# Minibinder mutations against a bacterial AraC-type arabinose-binding/dimerisation domain-containing protein

Target sequence: MIKAYKLYTDATGNSKVVKGYVPDRQHLPAHQLEFKETPSPAAYDWHPAPCLQYVLTLSGQLEFTTSAAQVFLLKPGDVLLAADLTGAGHKWRLLDDTPWRRAYIRLHSLEDAGFIEDQEQDPL

Starting binder sequence: SEFEELKEMALKVADYFVEELDDEEEAIQAMERYLDGVAIKYDDKEMFERLLKIATARIKEKFAQQ

Predicted starting complex, target first:
Amino acid sequence: MIKAYKLYTDATGNSKVVKGYVPDRQHLPAHQLEFKETPSPAAYDWHPAPCLQYVLTLSGQLEFTTSAAQVFLLKPGDVLLAADLTGAGHKWRLLDDTPWRRAYIRLHSLEDAGFIEDQEQDPL
Amino acid sequence: SEFEELKEMALKVADYFVEELDDEEEAIQAMERYLDGVAIKYDDKEMFERLLKIATARIKEKFAQQ
């Protein structure tokens, strides 16, 4: 199992995060890959996800805050499904001196993501 | 004012979409989704149309500079 987070917009318009995973050896349809690097120090104010995509963190440690006031960390090797396409979204800040290096993988639809929500949500 | 604060935020979000998306129409569609959420919160269709017009102009200007 590959641990993952999912950002989504709830019925009230707030961005929330849930924990889950992506199954091993599953082929997922996608249509665009982008590699990106942001040097330290860095932060980005409130924004929704610009499109439906996976974000694979290769370096850097980030704090994410959702508009529902949830806080979680992205660390090297973490997988994020960004699906909070509406509302105020989330903000983030880079916590260490290492650049945030990541890959964005765009999806056509949420059904293509293969994300499986954990049956029991632990504290973030 | 509340409108001026929303406008400032909308322009920042528009710039973000231009930076993250390489297609003008896609950036405009993303902006529409964001502003739909704002319009629902404030129950103000006139404000939505004003903000969308401003943000769309910003997006088009930014893409024309590329």
């Amino acid at each position: 199992m590959i641990k993952a987070y999912k950002l989504y917009t709830d019925a009230t318009g707030n961005s929330k995060v849930v924990k889950g995973y992506v199954p091993d050896r599953q082929h997922l349809p996608a249509h665009q890959l982008e590699f990106k690097e942001t040097p330290s120090p860095a932060a980005y104010d409130w924004h929704p996800a610009p499109c439906l995509q996976y974000v694979l963190t290769l370096s850097g440690q980030l704090e994410f805050t959702t508009s529902a006031a949830q806080v979680f960390l992205l660390k090297p090797g973490d997988v994020l499904l960004a699906a909070d396409l509406t509302g105020a979204g989330h903000k983030w800040r880079l916590l260490d001196d290492t650049p945030w290096r990541r890959a964005y993988i765009r999806l056509h639809s949420l059904e293509d993501a293969g994300f499986i929500e954990d049956q029991e949500q632990d504290p973030l | 004012s509340e409108f001026e604060e929303l406008k400032e935020m909308a322009l920042k979000v528009a710039d973000y979409f231009v930076e993250e998306l390489d297609d003008e129409e896609e950036a405009i569609q993303a902006m529409e989704r964001y502003l739909d959420g704002v319009a629902i919160k404030y129950d103000d269709k006139e404000m939505f149309e004003r903000l969308l017009k401003i943000a769309t102009a910003r997006i088009k200007e930014k893409f024309a500079q590329q």

All structures and outcomes here were predicted by computer, and none was measured in an experiment.

## Helix 2 and the target's loops

Against the starting sequence, which served as the first template, R33A was predicted to make a poorer binder. The binder's R33, in helix 2, had rested against target T86, and with alanine there the complex could not be modelled reliably. A methyl group presumably lacked the reach to replace arginine's long side chain.

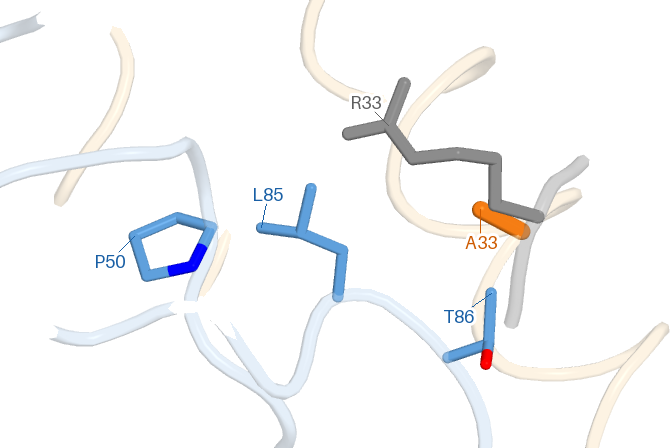
R33A near target P50, L85 and T86, with the old side chain in gray, the new one in orange and target residues in blue. The close-ups each come from a single predicted structure, whose polar contacts are dashed; the text counts only contacts that most of the models share.

After E26Y, the binder likely bound about as before. This helix 2 position gave up a salt bridge with target R106 and laid its new ring against target C51. Either the two contacts were of similar value or neither mattered much, and the template kept E26.

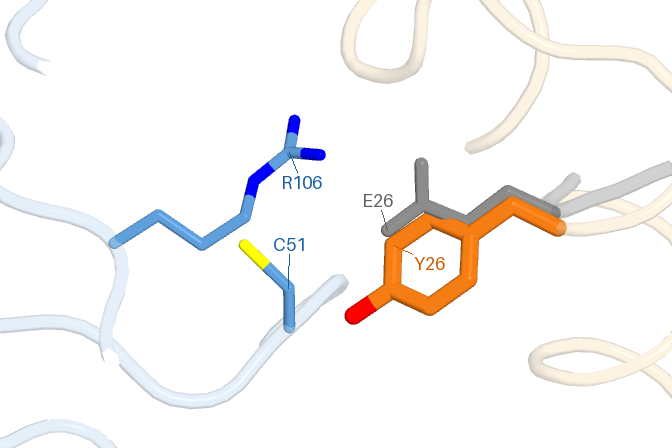
E26Y with target C51 and R106.

## Both helices and the surface around target P50

Due to Y16E+E19Y, both in helix 1, the predicted interaction was undermined. The binder's Y16 had lain against target Y44, H47 and P50, whereas E19 only grazed Y44. The design had no dependable binding geometry. Putting a charge where a ring had met other rings is a plausible cause, but the two mutations were not separated.

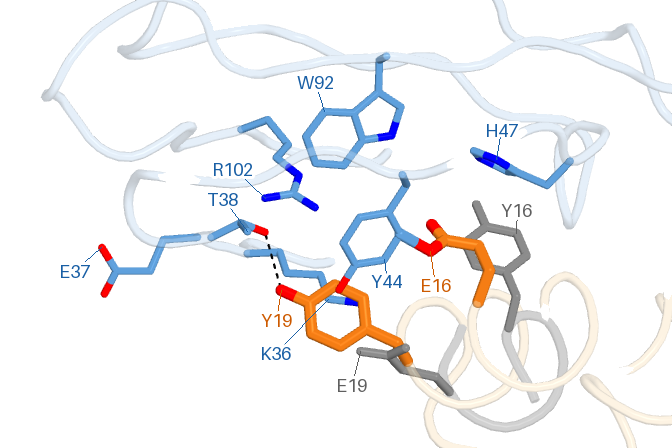
Y16E+E19Y among target residues including K36, Y44 and H47.

The sequence containing L21E+R33Q was modelled as binding more loosely. The binder's L21, in the loop after helix 1, had covered target P50 and C51, while R33 had met target T86. The new complex was too uncertain to interpret. Glutamate is a poor match for a nonpolar patch and glutamine is shorter than arginine, so either could have contributed.

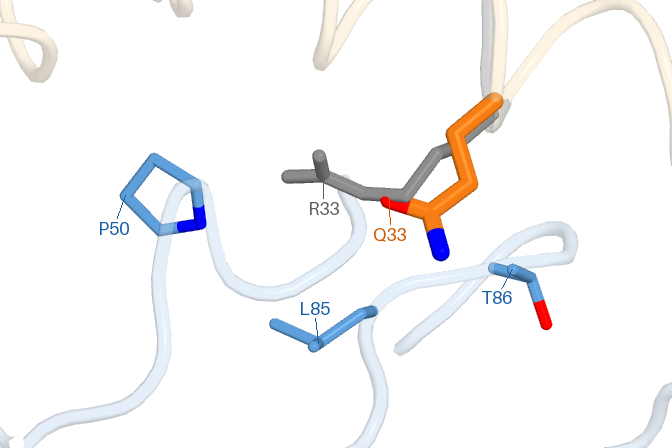
R33Q near target P50, L85 and T86, with the variant laid onto the earlier design's pose.

As a result of Y16R+Y34D, predicted affinity was lost, and the binder's placement became unreliable. Along with the Y16 ring, this design removed the binder's Y34 in helix 2, which had sat against target P48 and G87. Proline and glycine offer no complementary charge, so these surfaces probably suited the rings better, though the cost of each mutation remained unknown.

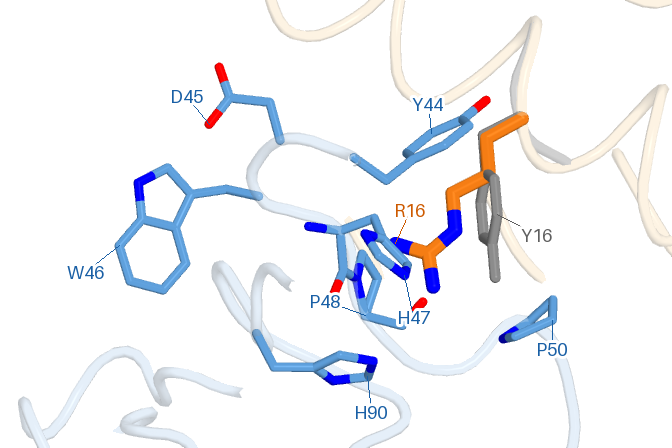
Y16R near target Y44, H47 and P50, with the variant laid onto the earlier design's pose.

Against the template, F17L+K62A was predicted to make a far better binder. In helix 1, F17 had touched target P48 and P50, and the smaller leucine kept only P50. Position 62, in helix 3, had no steady contact before or after. Elsewhere, the binder's Y34 gained a backbone-to-backbone hydrogen bond with target G87, its V38 met G87, and its I40 met target T12.

Less bulk at 17 may have let helix 2 settle onto the target, but an indirect effect of K62A could not be excluded. Both mutations went into the new template.

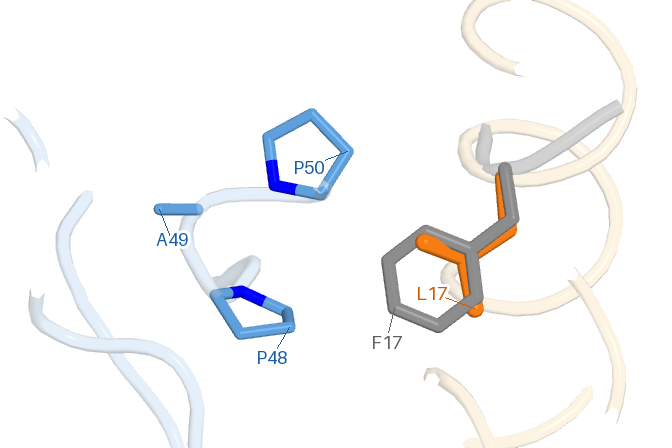
F17L beside target P48, A49 and P50.

After K12Q+Y34L, the binder likely bound much more loosely. Its K12, in helix 1, had only brushed target D45. Its Y34 had contacted target P48, G87 and A88 and made the backbone bond to G87. No trustworthy complex emerged. Losing the tyrosine seems the likelier cause, although removing a positive charge near D45 may also have mattered.

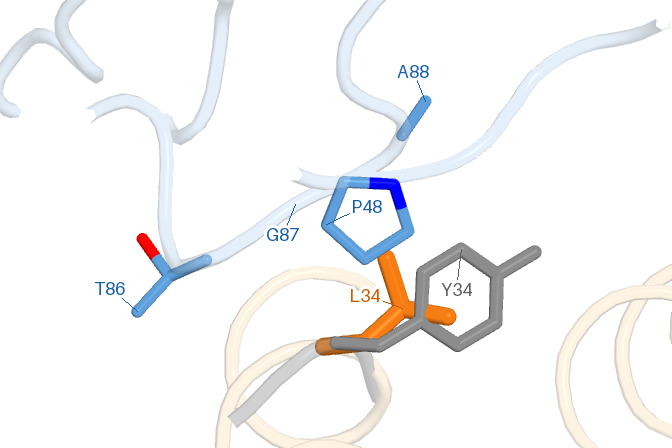
Y34L near target P48, G87 and A88, with the variant laid onto the earlier design's pose.

Due to M9H, the modelled interaction was severely undermined. The binder's M9, in helix 1, had leaned on target W46. Histidine kept that contact and added a hydrogen bond to the W46 backbone, while the binder's V38 lost touch with target G87. These changes hardly explain so large a drop, but an extra hydrogen bond was evidently no guarantee of improvement.

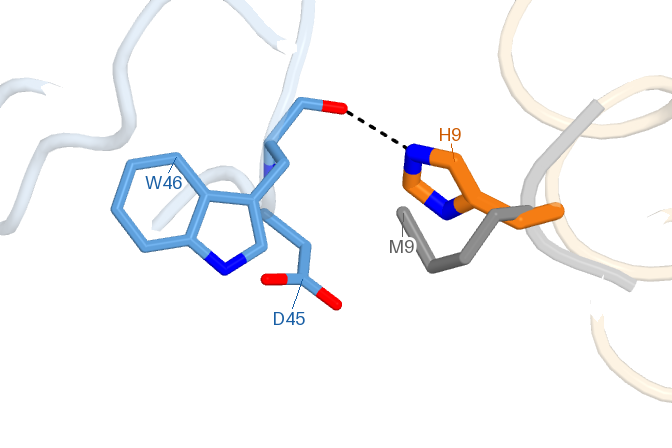
M9H with target D45 and W46.

## Helix 2 near target T12 and G87

The sequence containing K41Q was predicted to bind with essentially unchanged tightness. The binder's K41 had hydrogen-bonded to target N14, and glutamine bonded to the backbone of target T12 instead. The binder's R33 also gained a backbone bond with target G87. Position 41 apparently accepted either long polar side chain, and the template kept lysine.

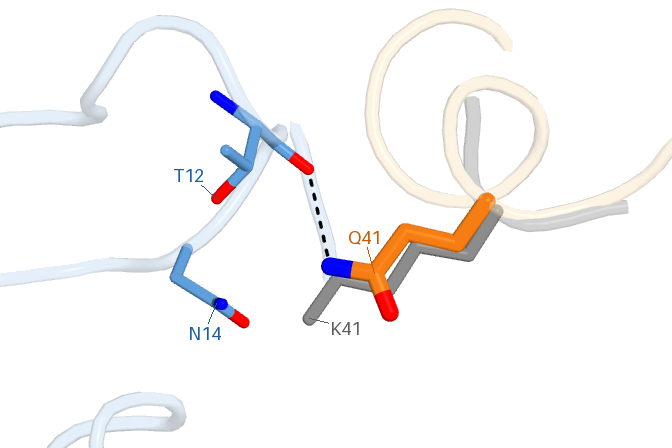
K41Q with target T12 and N14.

As a result of I40K, a great deal of predicted affinity was lost. The binder's I40 had nestled against target T12, but lysine only skimmed target A11, and the backbone bond between binder Y34 and target G87 disappeared. The branched, nonpolar isoleucine may have steadied this stretch of helix in a way that a flexible, charged chain could not.

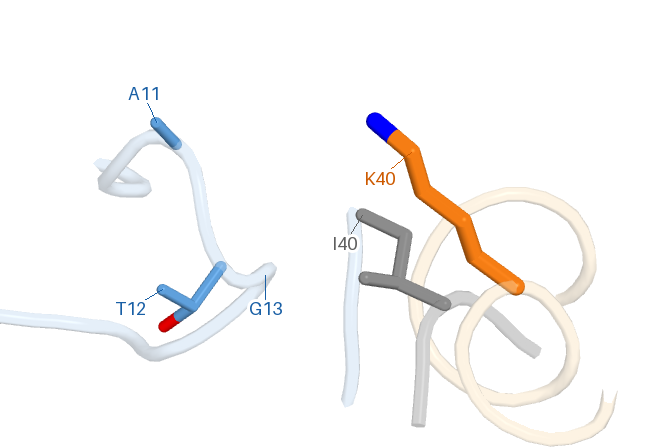
I40K beside target A11, T12 and G13.

Against the template, V38L was predicted to make a better binder. Valine had touched only target G87, whereas the longer leucine reached A88 too. The backbones of binder R33 and G37 formed hydrogen bonds to target T86, and binder K41 came against target G13. In exchange, R33 lost its packing with target L85 and T86, and Y34 lost its contact with target A88.

One extra carbon seemed to seat the helix more favorably along this loop. The design became the template, now carrying F17L+V38L+K62A.

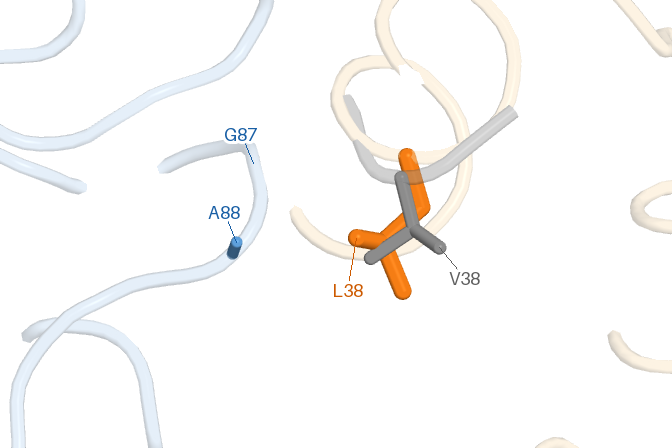
V38L with target G87 and A88.

## The two helices across the binding face

After E20L+Y34I, the binder likely bound far more loosely and could not be positioned with confidence. Its E20, in helix 1, had formed a salt bridge with target K36 and touched P50, despite lying near the like charge of target E34. Leucine removed both the possible repulsion and the salt bridge. Because the binder's Y34 was replaced at the same time, the design could not reveal the value of E20 alone.

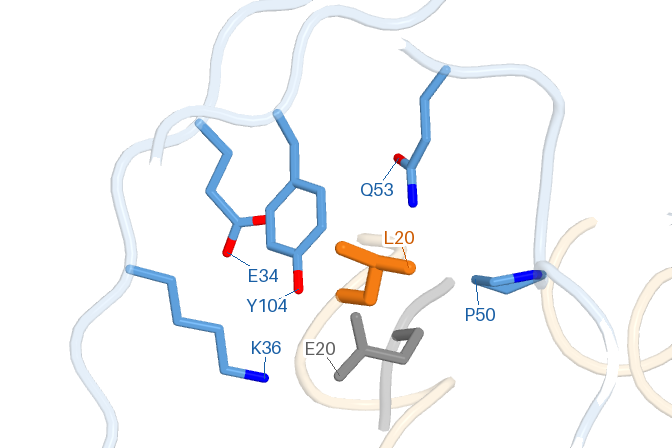
E20L among target E34, K36 and P50.

Due to E19V+L38Y, the predicted interaction was badly undermined, leaving no credible arrangement of the complex. The binder's E19 had no steady target contact, while its L38 had fitted against target G87 and A88. Tyrosine may have been too large for a site where leucine had improved on valine. However, valine is also a weaker helix former than glutamate, so E19V could have shared the cost.

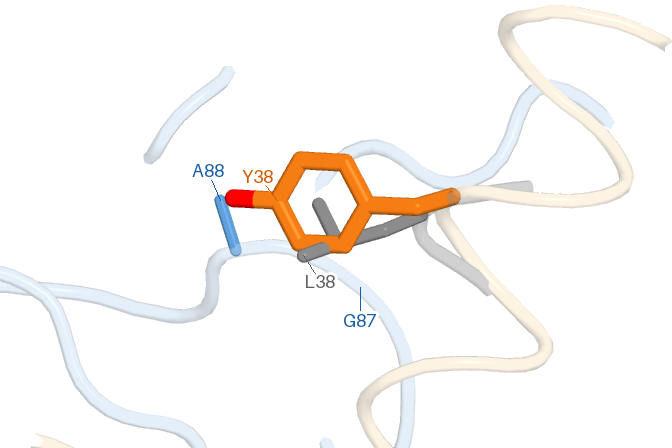
L38Y beside target G87 and A88.

The sequence containing R33V was modelled as binding far more loosely, with no reliable placement. In this template, the binder's R33 hydrogen-bonded to the backbone of target P50 and used its own backbone to bond with target T86. Valine has neither arginine's reach nor its side-chain donors. Together with the alanine design, this suggested that a short nonpolar residue did not suit the position.

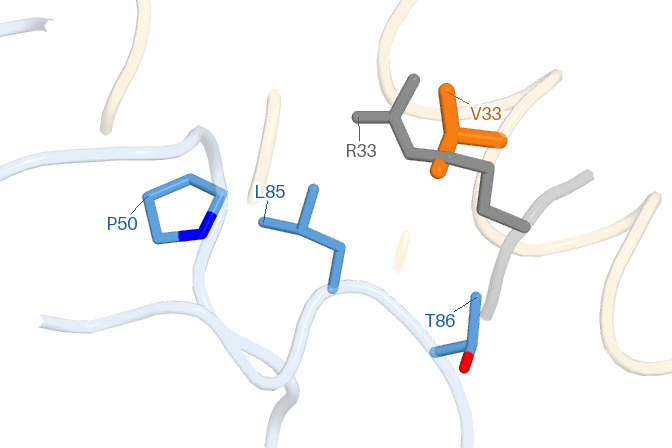
R33V near target P50, L85 and T86.

As a result of V13W, predicted affinity fell sharply. The binder's V13, in helix 1, had touched target P48. Tryptophan reached H47 and P50 as well, but the binder shifted. Its E20 and L21 came off target P50, and its R33 traded the backbone bond to target T86 for simple packing. The large ring probably made room for itself at its neighbors' expense.

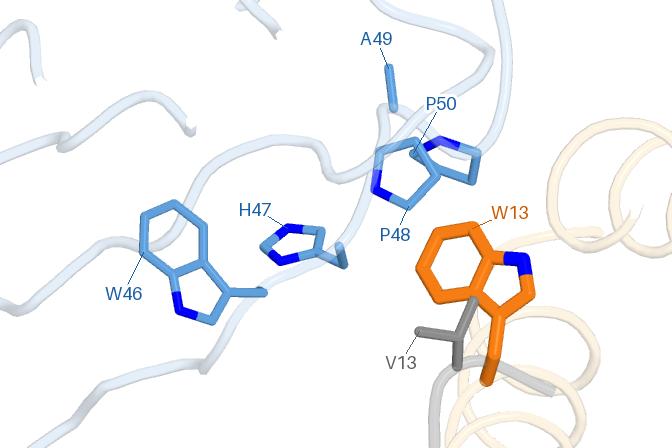
V13W against target H47, P48 and P50.

## The aromatic positions 16 and 34

Against the template, Y16F was predicted to leave the binder much the same. Phenylalanine kept the contacts with target Y44, H47 and P50, suggesting that the ring did the work and the hydroxyl was dispensable. The template retained Y16.

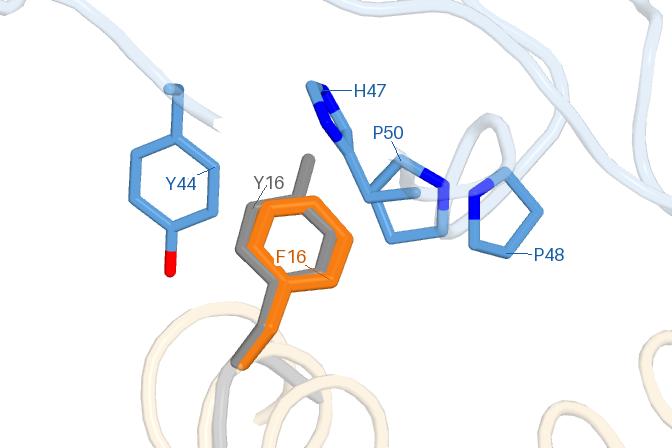
Y16F with target Y44, H47, P48 and P50.

After Y34F, the binder likely bound much more loosely. The ring still met target P48 and G87 and now touched A88, but its backbone bond with G87 was gone. Binder K41 lost contact with target A88, while binder R33 gained packing with target T86. Since the lost bond did not involve the hydroxyl, the contacts explain this only partly. Tyrosine may have helped position the backbone, which would also fit the poorer designs containing aspartate, leucine or isoleucine here.

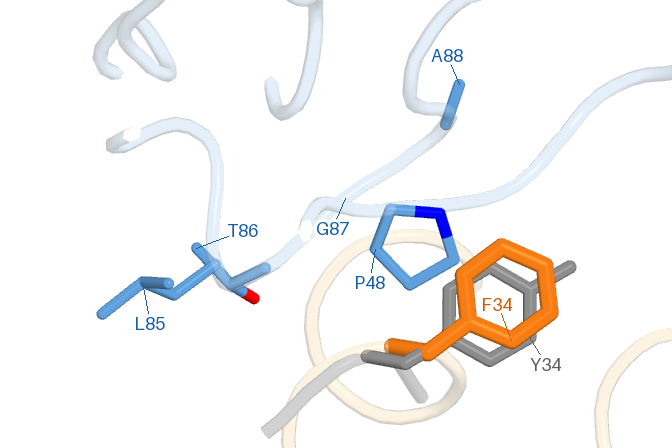
Y34F near target P48, T86, G87 and A88.

## The whole interface

The best design overall carried F17L+V38L+K62A. It was predicted to bind far better than the starting sequence, with a confidently modelled interface.

Final binder sequence: SEFEELKEMALKVADYLVEELDDEEEAIQAMERYLDGLAIKYDDKEMFERLLKIATARIKEAFAQQ

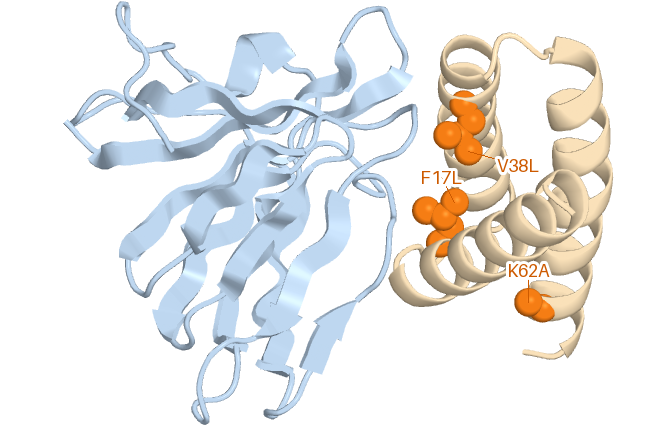
The whole final complex, with the target in pale blue, the binder in pale orange and side chains differing from the start as orange spheres.

Around target Y44, H47, P48 and P50, the predictions favored well-fitted nonpolar side chains on the binder: a small valine at 13, either tyrosine or phenylalanine at 16, and leucines at 17 and 21. The preference for L17 was seen only together with A62. Likewise, L21 and the salt-bridging E20 were never tested alone. Near target W46, methionine was preferred to histidine at binder position 9.

Along target T86 to A88, the predictions favored arginine at binder position 33, tyrosine specifically at 34 and leucine at 38, with backbone hydrogen bonds from positions 33, 34 and 37. Isoleucine at 40 suited target T12. Binder positions 26 and 41 were more forgiving, accepting tyrosine and glutamine respectively.

The predictions argued against shortening the binder's R33, replacing its Y34 even with phenylalanine, or putting charges at its nonpolar contacts. They also disfavored tryptophan at 13 and possibly tyrosine at 38. Added contacts appeared useful only when both helices stayed seated.